# Reshaping a minibinder against SoxS

The binder covers a largely helical surface of SoxS, a bacterial transcriptional regulator. One patch presents a tryptophan among positively charged side chains, and another offers the nonpolar side chains of phenylalanine, methionine and valine. The 80-residue binder meets them with two helices.

Target sequence: MSHQKIIQDLIAWIDEHIDQPLNIDVVAKKSGYSKWYLQRMFRTVTHQTLGDYIRQRRLLLAAVELRTTERPIFDIAMDLGYVSQQTFSRVFRRQFDRTPSDYRHRL

Starting binder sequence: SEEERELRRDFARYMRELRALEAEIVAALAAAEEALARGINPEQNRYLIRHYRKMLKDVREQIADAIIGFRRELREIQAQ

Modelled complex:
Amino acid sequence: MSHQKIIQDLIAWIDEHIDQPLNIDVVAKKSGYSKWYLQRMFRTVTHQTLGDYIRQRRLLLAAVELRTTERPIFDIAMDLGYVSQQTFSRVFRRQFDRTPSDYRHRL
Amino acid sequence: SEEERELRRDFARYMRELRALEAEIVAALAAAEEALARGINPEQNRYLIRHYRKMLKDVREQIADAIIGFRRELREIQAQ
């Protein structure tokens, strides 16, 4: 199986499971590759790190959740695996040019 | 070789990212432990301590996995 096919299948799996806790250990175990090697293959094929891809996709879900629910921003940040709400807000602002609070209120 | 240099650059970049995350978690854990010791928001800080300990274990496992994976790939390149 080519590295492109392996990574295409990984992307499909990630997108299918992005709204749930991701378990890349399962993918690594089934493939016979370490997380390290999967990350290297991912960057070679896609020109971005696996972590950056997952984080970017989960930020898109956070943006939807901010506008469609009233979940506390703290809870959203923790569920997405950020170390703090402050870290989440900084990363969110970098991508969406607004804080999570401003984005939620369409400011 | 170019292949070896590329592997070393990828490893160095990945390790910098993991070590930076590890340091952030360590700092957050210490802050939560201090807050708990002072009686500040004890239910939340007990949750945060448990959460950060899990995150710390996970990142340290990733660091170990990366070292093992890097050494394996380096040996394979050098055996060519």

All structures and binding effects here are computed, not measured.

The first patch surrounds SoxS Trp36 and Arg40, and the second includes SoxS Phe74, Met78 and Val83. Target residues are always identified as such, and all others belong to the binder. Each variant is made from the running best, initially the starting design, and compared with it.

## 1. Asp65Tyr/Glu73Met

Predicted affinity decreases sharply with Asp65Tyr/Glu73Met, and neither mutation is kept. On helix 2, Asp65 normally hydrogen-bonds to the backbone of SoxS Lys35 and Trp36. Glu73 hydrogen-bonds to SoxS Trp36, rests against its Tyr37 and forms a salt bridge with its Arg40. The variant cannot be placed reliably on the target, plausibly because it removes two carboxylates facing a basic patch.

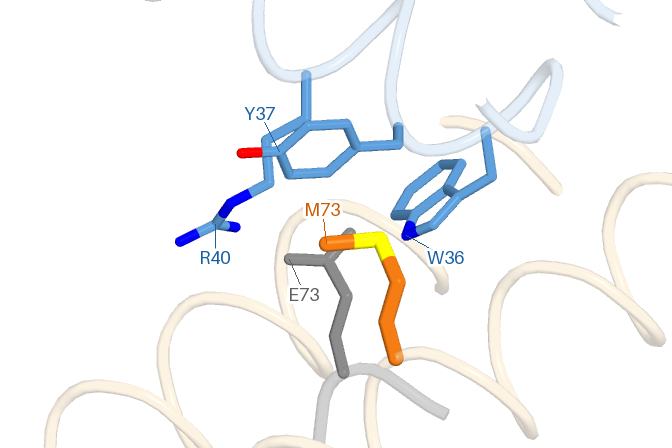
Glu73Met, with the old side chain in gray, the new one in orange, and SoxS Trp36, Tyr37 and Arg40 in blue. Each close-up shows one of several predicted models, with close polar atoms joined by dashes; only those that persist from model to model count as bonds in the text.

## 2. Glu24Leu/Tyr52Arg

The calculation strongly disfavors Glu24Leu/Tyr52Arg, so the starting design stays. Glu24 on helix 1 and Tyr52 on helix 2 both lie against SoxS Val83, hydrogen-bonding to the target's Thr87 and Val83 backbone, respectively. A leucine side chain cannot hydrogen-bond, but without a dependable model of the complex, neither mutation can be singled out.

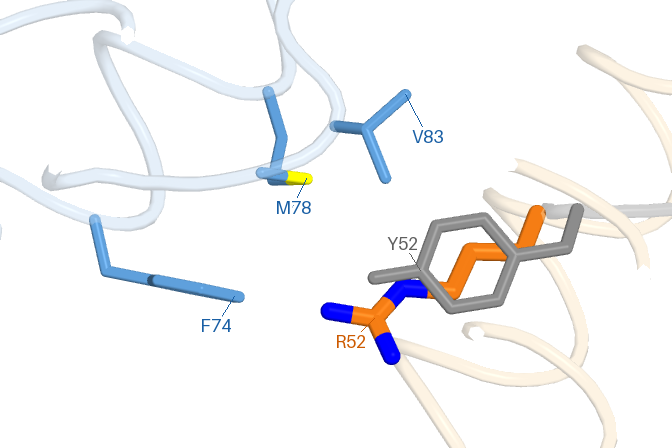
Tyr52Arg beside SoxS Phe74, Met78 and Val83.

## 3. Asp65Asn/Gly69Leu

Asp65Asn/Gly69Leu is predicted to be severely damaging and is dropped. Asparagine removes the charge facing the backbone of SoxS Lys35 and Trp36. One turn along, leucine replaces a glycine that only grazes SoxS Ser34 and Trp36. No clear binding geometry emerges, leaving the effects of charge and bulk unresolved.

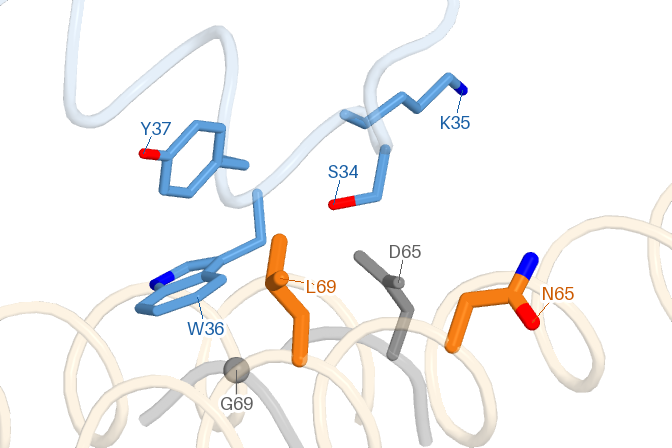
Gly69Leu and Asp65Asn with SoxS Ser34, Lys35, Trp36 and Tyr37.

## 4. Glu6Tyr/Arg13Ile

Glu6Tyr/Arg13Ile is predicted to be tolerated, with essentially no change, and is not carried forward. On helix 1, Arg13 sits near the similarly charged SoxS Arg43, and isoleucine replaces that pairing with nonpolar packing. Tyr6 finds no lasting partner, whereas Glu6 brushes SoxS Arg40. Removing an apparent repulsion brings no net gain in this pair.

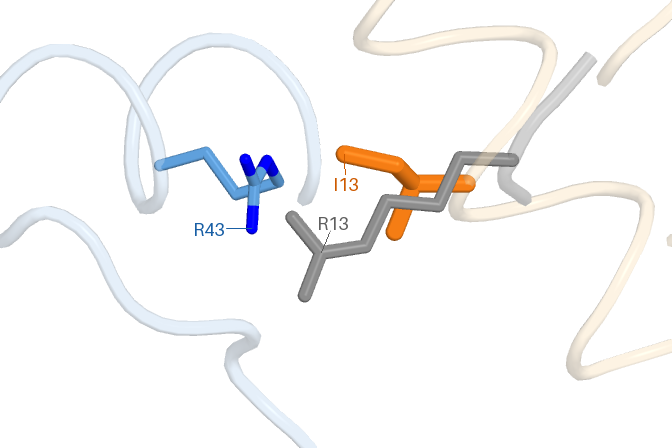
Arg13Ile next to SoxS Arg43.

## 5. Gln44Tyr/Glu73Tyr

Gln44Tyr/Glu73Tyr is far inferior by the score and is discarded. Gln44, on helix 2, has only a faint contact with SoxS Phe74 to lose, while Glu73 has its salt bridge to SoxS Arg40. The variant's placement is uncertain, but the missing negative charge is again a reasonable suspect.

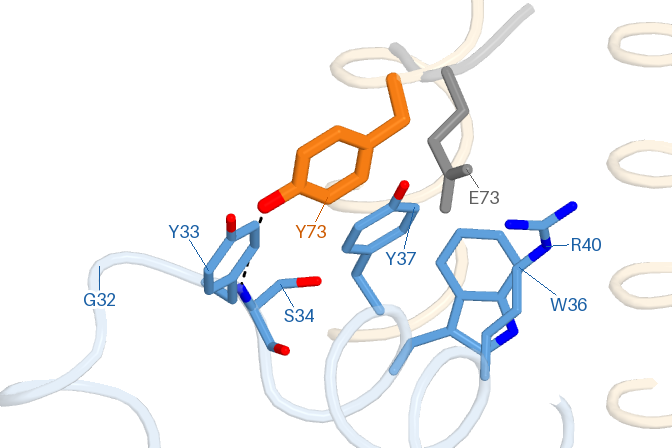
Glu73Tyr among SoxS residues including Trp36, Tyr37 and Arg40.

## 6. Asp10Glu/Leu48Asn

With Asp10Glu/Leu48Asn, predicted affinity decreases greatly, and the running best stands. Asp10 on helix 1 forms salt bridges with SoxS Arg40 and Arg43, and Leu48 on helix 2 leans on SoxS Phe74. A longer acid may fit poorly, or polar asparagine may be a weak partner for the ring. The modelled complex is too uncertain to decide.

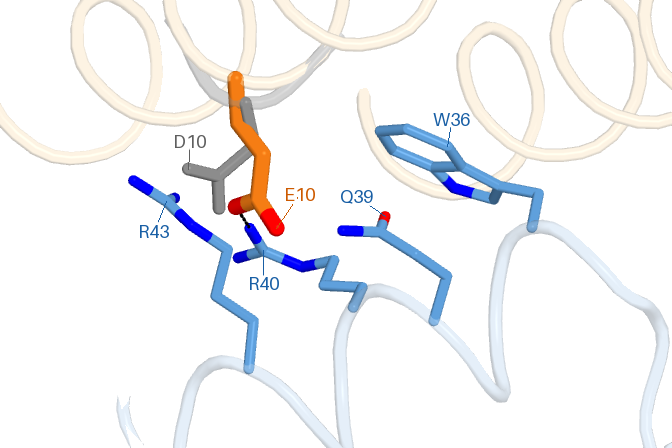
Asp10Glu with SoxS Trp36, Gln39, Arg40 and Arg43.

## 7. Ala31Glu/His51Arg

Ala31Glu/His51Arg is predicted to be advantageous, and both mutations enter the running best. His51, on helix 2, hardly reaches SoxS Met78 and Tyr82. The longer arginine hydrogen-bonds to the backbone of both and lies along the methionine. This probably explains the gain, since position 31 on helix 1 has no stable target contact before or after, but neither mutation is tested alone.

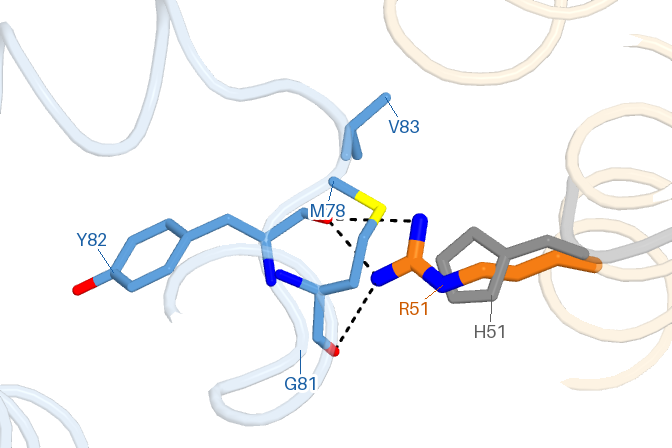
His51Arg with SoxS Met78, Gly81, Tyr82 and Val83.

## 8. Phe11Val/Glu73Gln

Phe11Val/Glu73Gln is heavily disfavored by the calculation and is set aside. Gln73 preserves the hydrogen bond to SoxS Trp36 and the contact with its Tyr37, but loses the salt bridge to its Arg40, against which Asp10 now packs. On helix 1, Val11 still meets SoxS Trp36, though with a smaller side chain than phenylalanine. Lost charge and lost aromatic surface could both contribute.

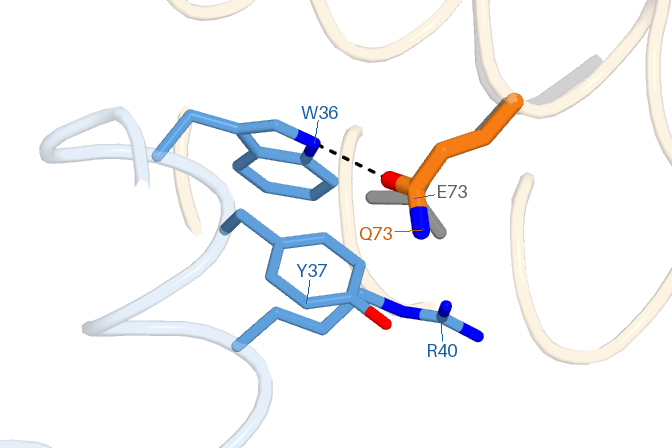
Glu73Gln beside SoxS Trp36, Tyr37 and Arg40.

## 9. Glu24Pro/Gly69Ser

A large decrease in predicted affinity rules out Glu24Pro/Gly69Ser. Proline cannot reproduce the hydrogen bond from Glu24 to SoxS Thr87 and may distort helix 1, while serine adds a hydroxyl near SoxS Trp36. No trustworthy bound arrangement is available to show which matters.

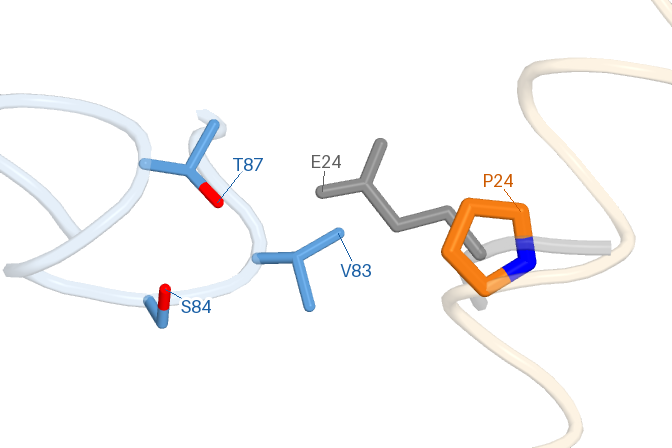
Glu24Pro with SoxS Val83, Ser84 and Thr87.

## 10. Glu24Asp/Tyr47Phe

By the score, Glu24Asp/Tyr47Phe is inferior, and it is not retained. Aspartate keeps the charge but loses the hydrogen bond to SoxS Thr87 and most contact with its Val83. On helix 2, Phe47 covers SoxS Phe74 and Met78 as tyrosine does, and Ala66 gains contact with SoxS Trp36. The shorter reach at position 24 seems the likelier cause.

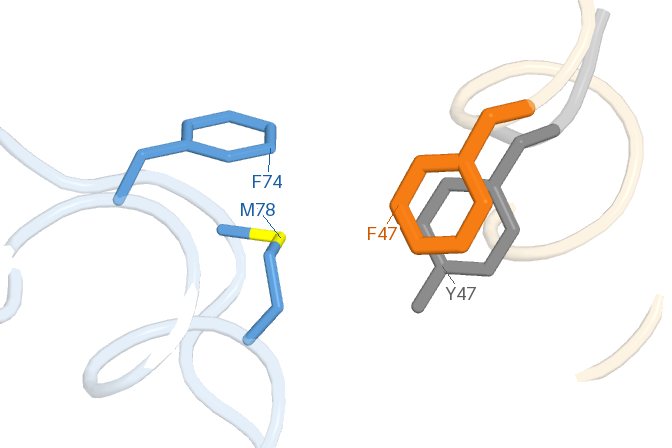
Tyr47Phe beside SoxS Phe74 and Met78.

## 11. Leu7Val/Glu73Arg

Leu7Val/Glu73Arg is predicted to be highly damaging, leaving the running best unchanged. Valine shortens a helix 1 side chain that rests on SoxS Trp36 and Arg40. Arginine at position 73 could turn attraction to SoxS Arg40 into repulsion, although the new contacts cannot be modelled with confidence.

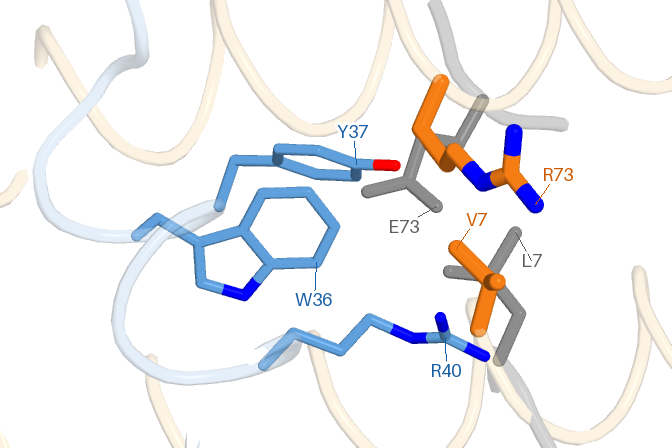
Glu73Arg and Leu7Val with SoxS Trp36, Tyr37 and Arg40.

## 12. Tyr14Glu/Glu24Leu

Predicted affinity decreases steeply for Tyr14Glu/Glu24Leu, which is dropped. Tyr14, on helix 1, fits against SoxS Trp36 and Gln39, which glutamate scarcely reaches. Leu24 loses the bond to SoxS Thr87 and only skims its Val83. Gln44, Arg51 and Met55 also lose contacts, suggesting a wider loosening that gains elsewhere, including a salt bridge from Asp65 to SoxS Lys35, do not offset.

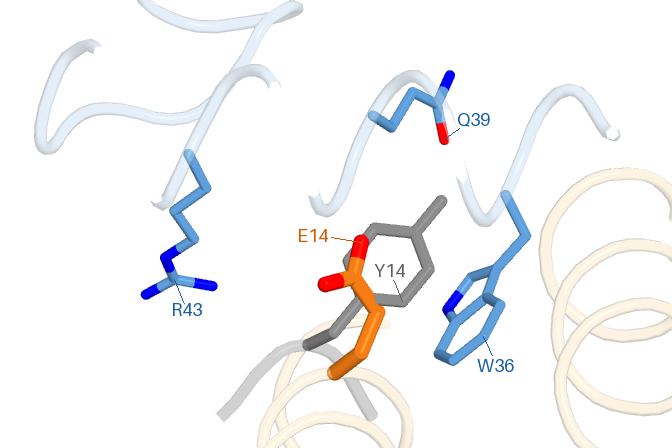
Tyr14Glu with SoxS Trp36, Gln39 and Arg43.

## 13. Gln44Lys/Tyr52Gln

Predicted affinity increases greatly for Gln44Lys/Tyr52Gln, which becomes the running best. Lys44 keeps the contact with SoxS Phe74, and Gln52 keeps both the packing and the backbone hydrogen bond at SoxS Val83, so neither needs a ring. On helix 1, Arg13 and Glu17 now meet SoxS Thr49, with Glu17 hydrogen-bonding to it. The binder may settle differently, but contacts at the mutated positions do not explain the gain.

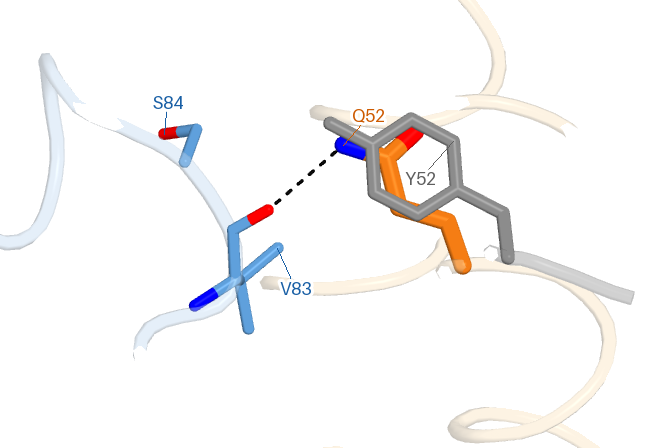
Tyr52Gln beside SoxS Val83 and Ser84.

## 14. Glu6Tyr/Ala66Tyr

The calculation strongly disfavors Glu6Tyr/Ala66Tyr, and neither mutation is adopted. Position 6 trades a glancing contact with SoxS Arg40 for one with its Thr44. On helix 2, Tyr66 presses on SoxS Trp36, which alanine only brushes, while Tyr14 leaves that tryptophan and engages SoxS Gln39 and Thr49. Arg13 and Gln62 also lose packing. The added ring may displace a more useful one.

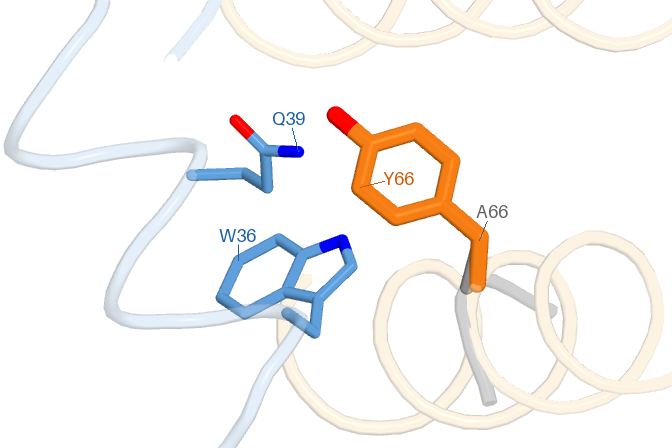
Ala66Tyr with SoxS Trp36 and Gln39.

## 15. Tyr14Gln/Glu17His

Tyr14Gln/Glu17His is far inferior by the score, so the running best holds. Gln14 still touches SoxS Trp36 and Gln39, but without an aromatic face. His17 stays against SoxS Thr49 yet loses the hydrogen bond. Asp65 gains a salt bridge to SoxS Lys35 while losing its bond to the target's Trp36 backbone. Several losses may add up.

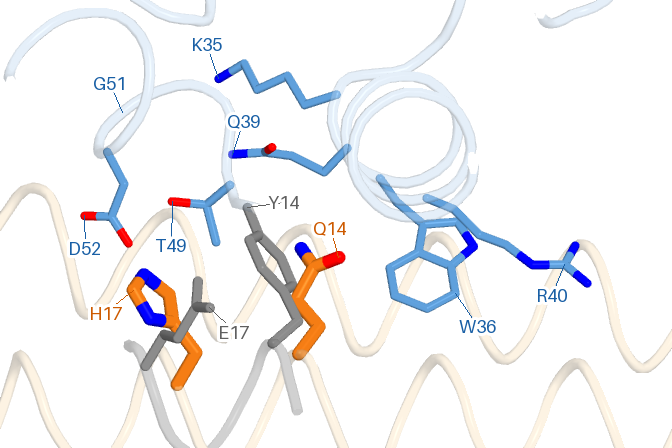
Tyr14Gln and Glu17His among SoxS residues including Trp36, Gln39, Thr49 and Asp52.

## 16. Ala66Gly/Gly69His

Ala66Gly/Gly69His is predicted to be damaging and is not kept. His69 turns glycine's marginal contact into packing against SoxS Ser34 and Trp36, while position 66 remains peripheral. However, Arg13 loses its contact with SoxS Thr49, Glu17 its hydrogen bond there, and Glu73 its packing on SoxS Arg40. Histidine may shift the binder, or Gly66 may destabilize helix 2.

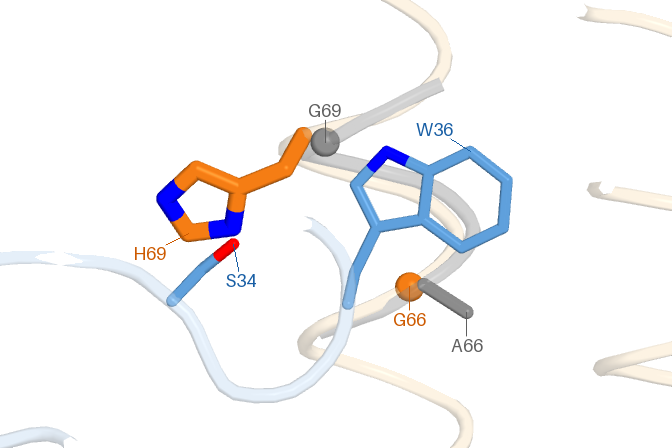
Gly69His and Ala66Gly beside SoxS Ser34 and Trp36.

## What SoxS asks of a binder

The overall best is variant 13, carrying Ala31Glu/Gln44Lys/His51Arg/Tyr52Gln. It is far superior to the starting design by the score, and its interface is predicted with confidence.

Final binder sequence: SEEERELRRDFARYMRELRALEAEIVAALAEAEEALARGINPEKNRYLIRRQRKMLKDVREQIADAIIGFRRELREIQAQ

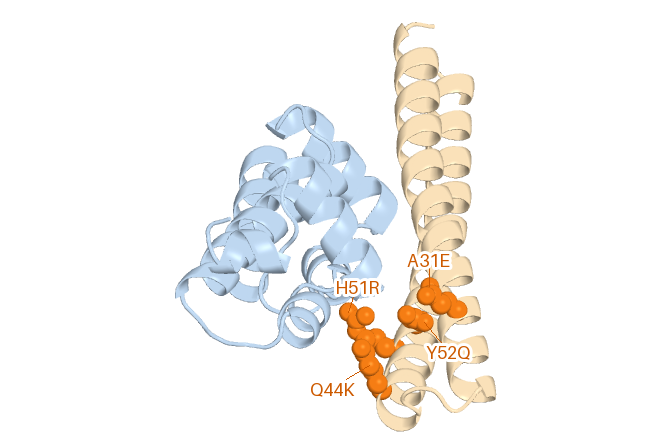
The final complex, with SoxS in pale blue, the binder in pale orange, and side chains that differ from the start as orange spheres.

At the basic patch, the predictions favor surrounding SoxS Trp36 with nonpolar and aromatic side chains, here Leu7, Phe11 and Tyr14. Acids complete this patch: Asp10 and Glu73 pair with SoxS Arg40, and Asp65 bonds to the target backbone. Nearby, Glu17 supplies a hydrogen bond to SoxS Thr49.

At the second patch, they favor nonpolar surface from Tyr47 and Leu48 over SoxS Phe74 and Met78, with Lys44 alongside, and from Ile25 and Met55 against SoxS Val83. Long polar side chains provide the hydrogen bonds: Arg51 and Gln52 reach the target backbone, and Glu24 reaches SoxS Thr87 while pairing with its Arg90.

The predictions disfavor variants that remove the acids at 65 or 73, replace Glu24 or Tyr14, or add bulk at 66 or 69. Because every mutation comes in a pair, these preferences are inferences, best supported where several variants agree, as at positions 24 and 73.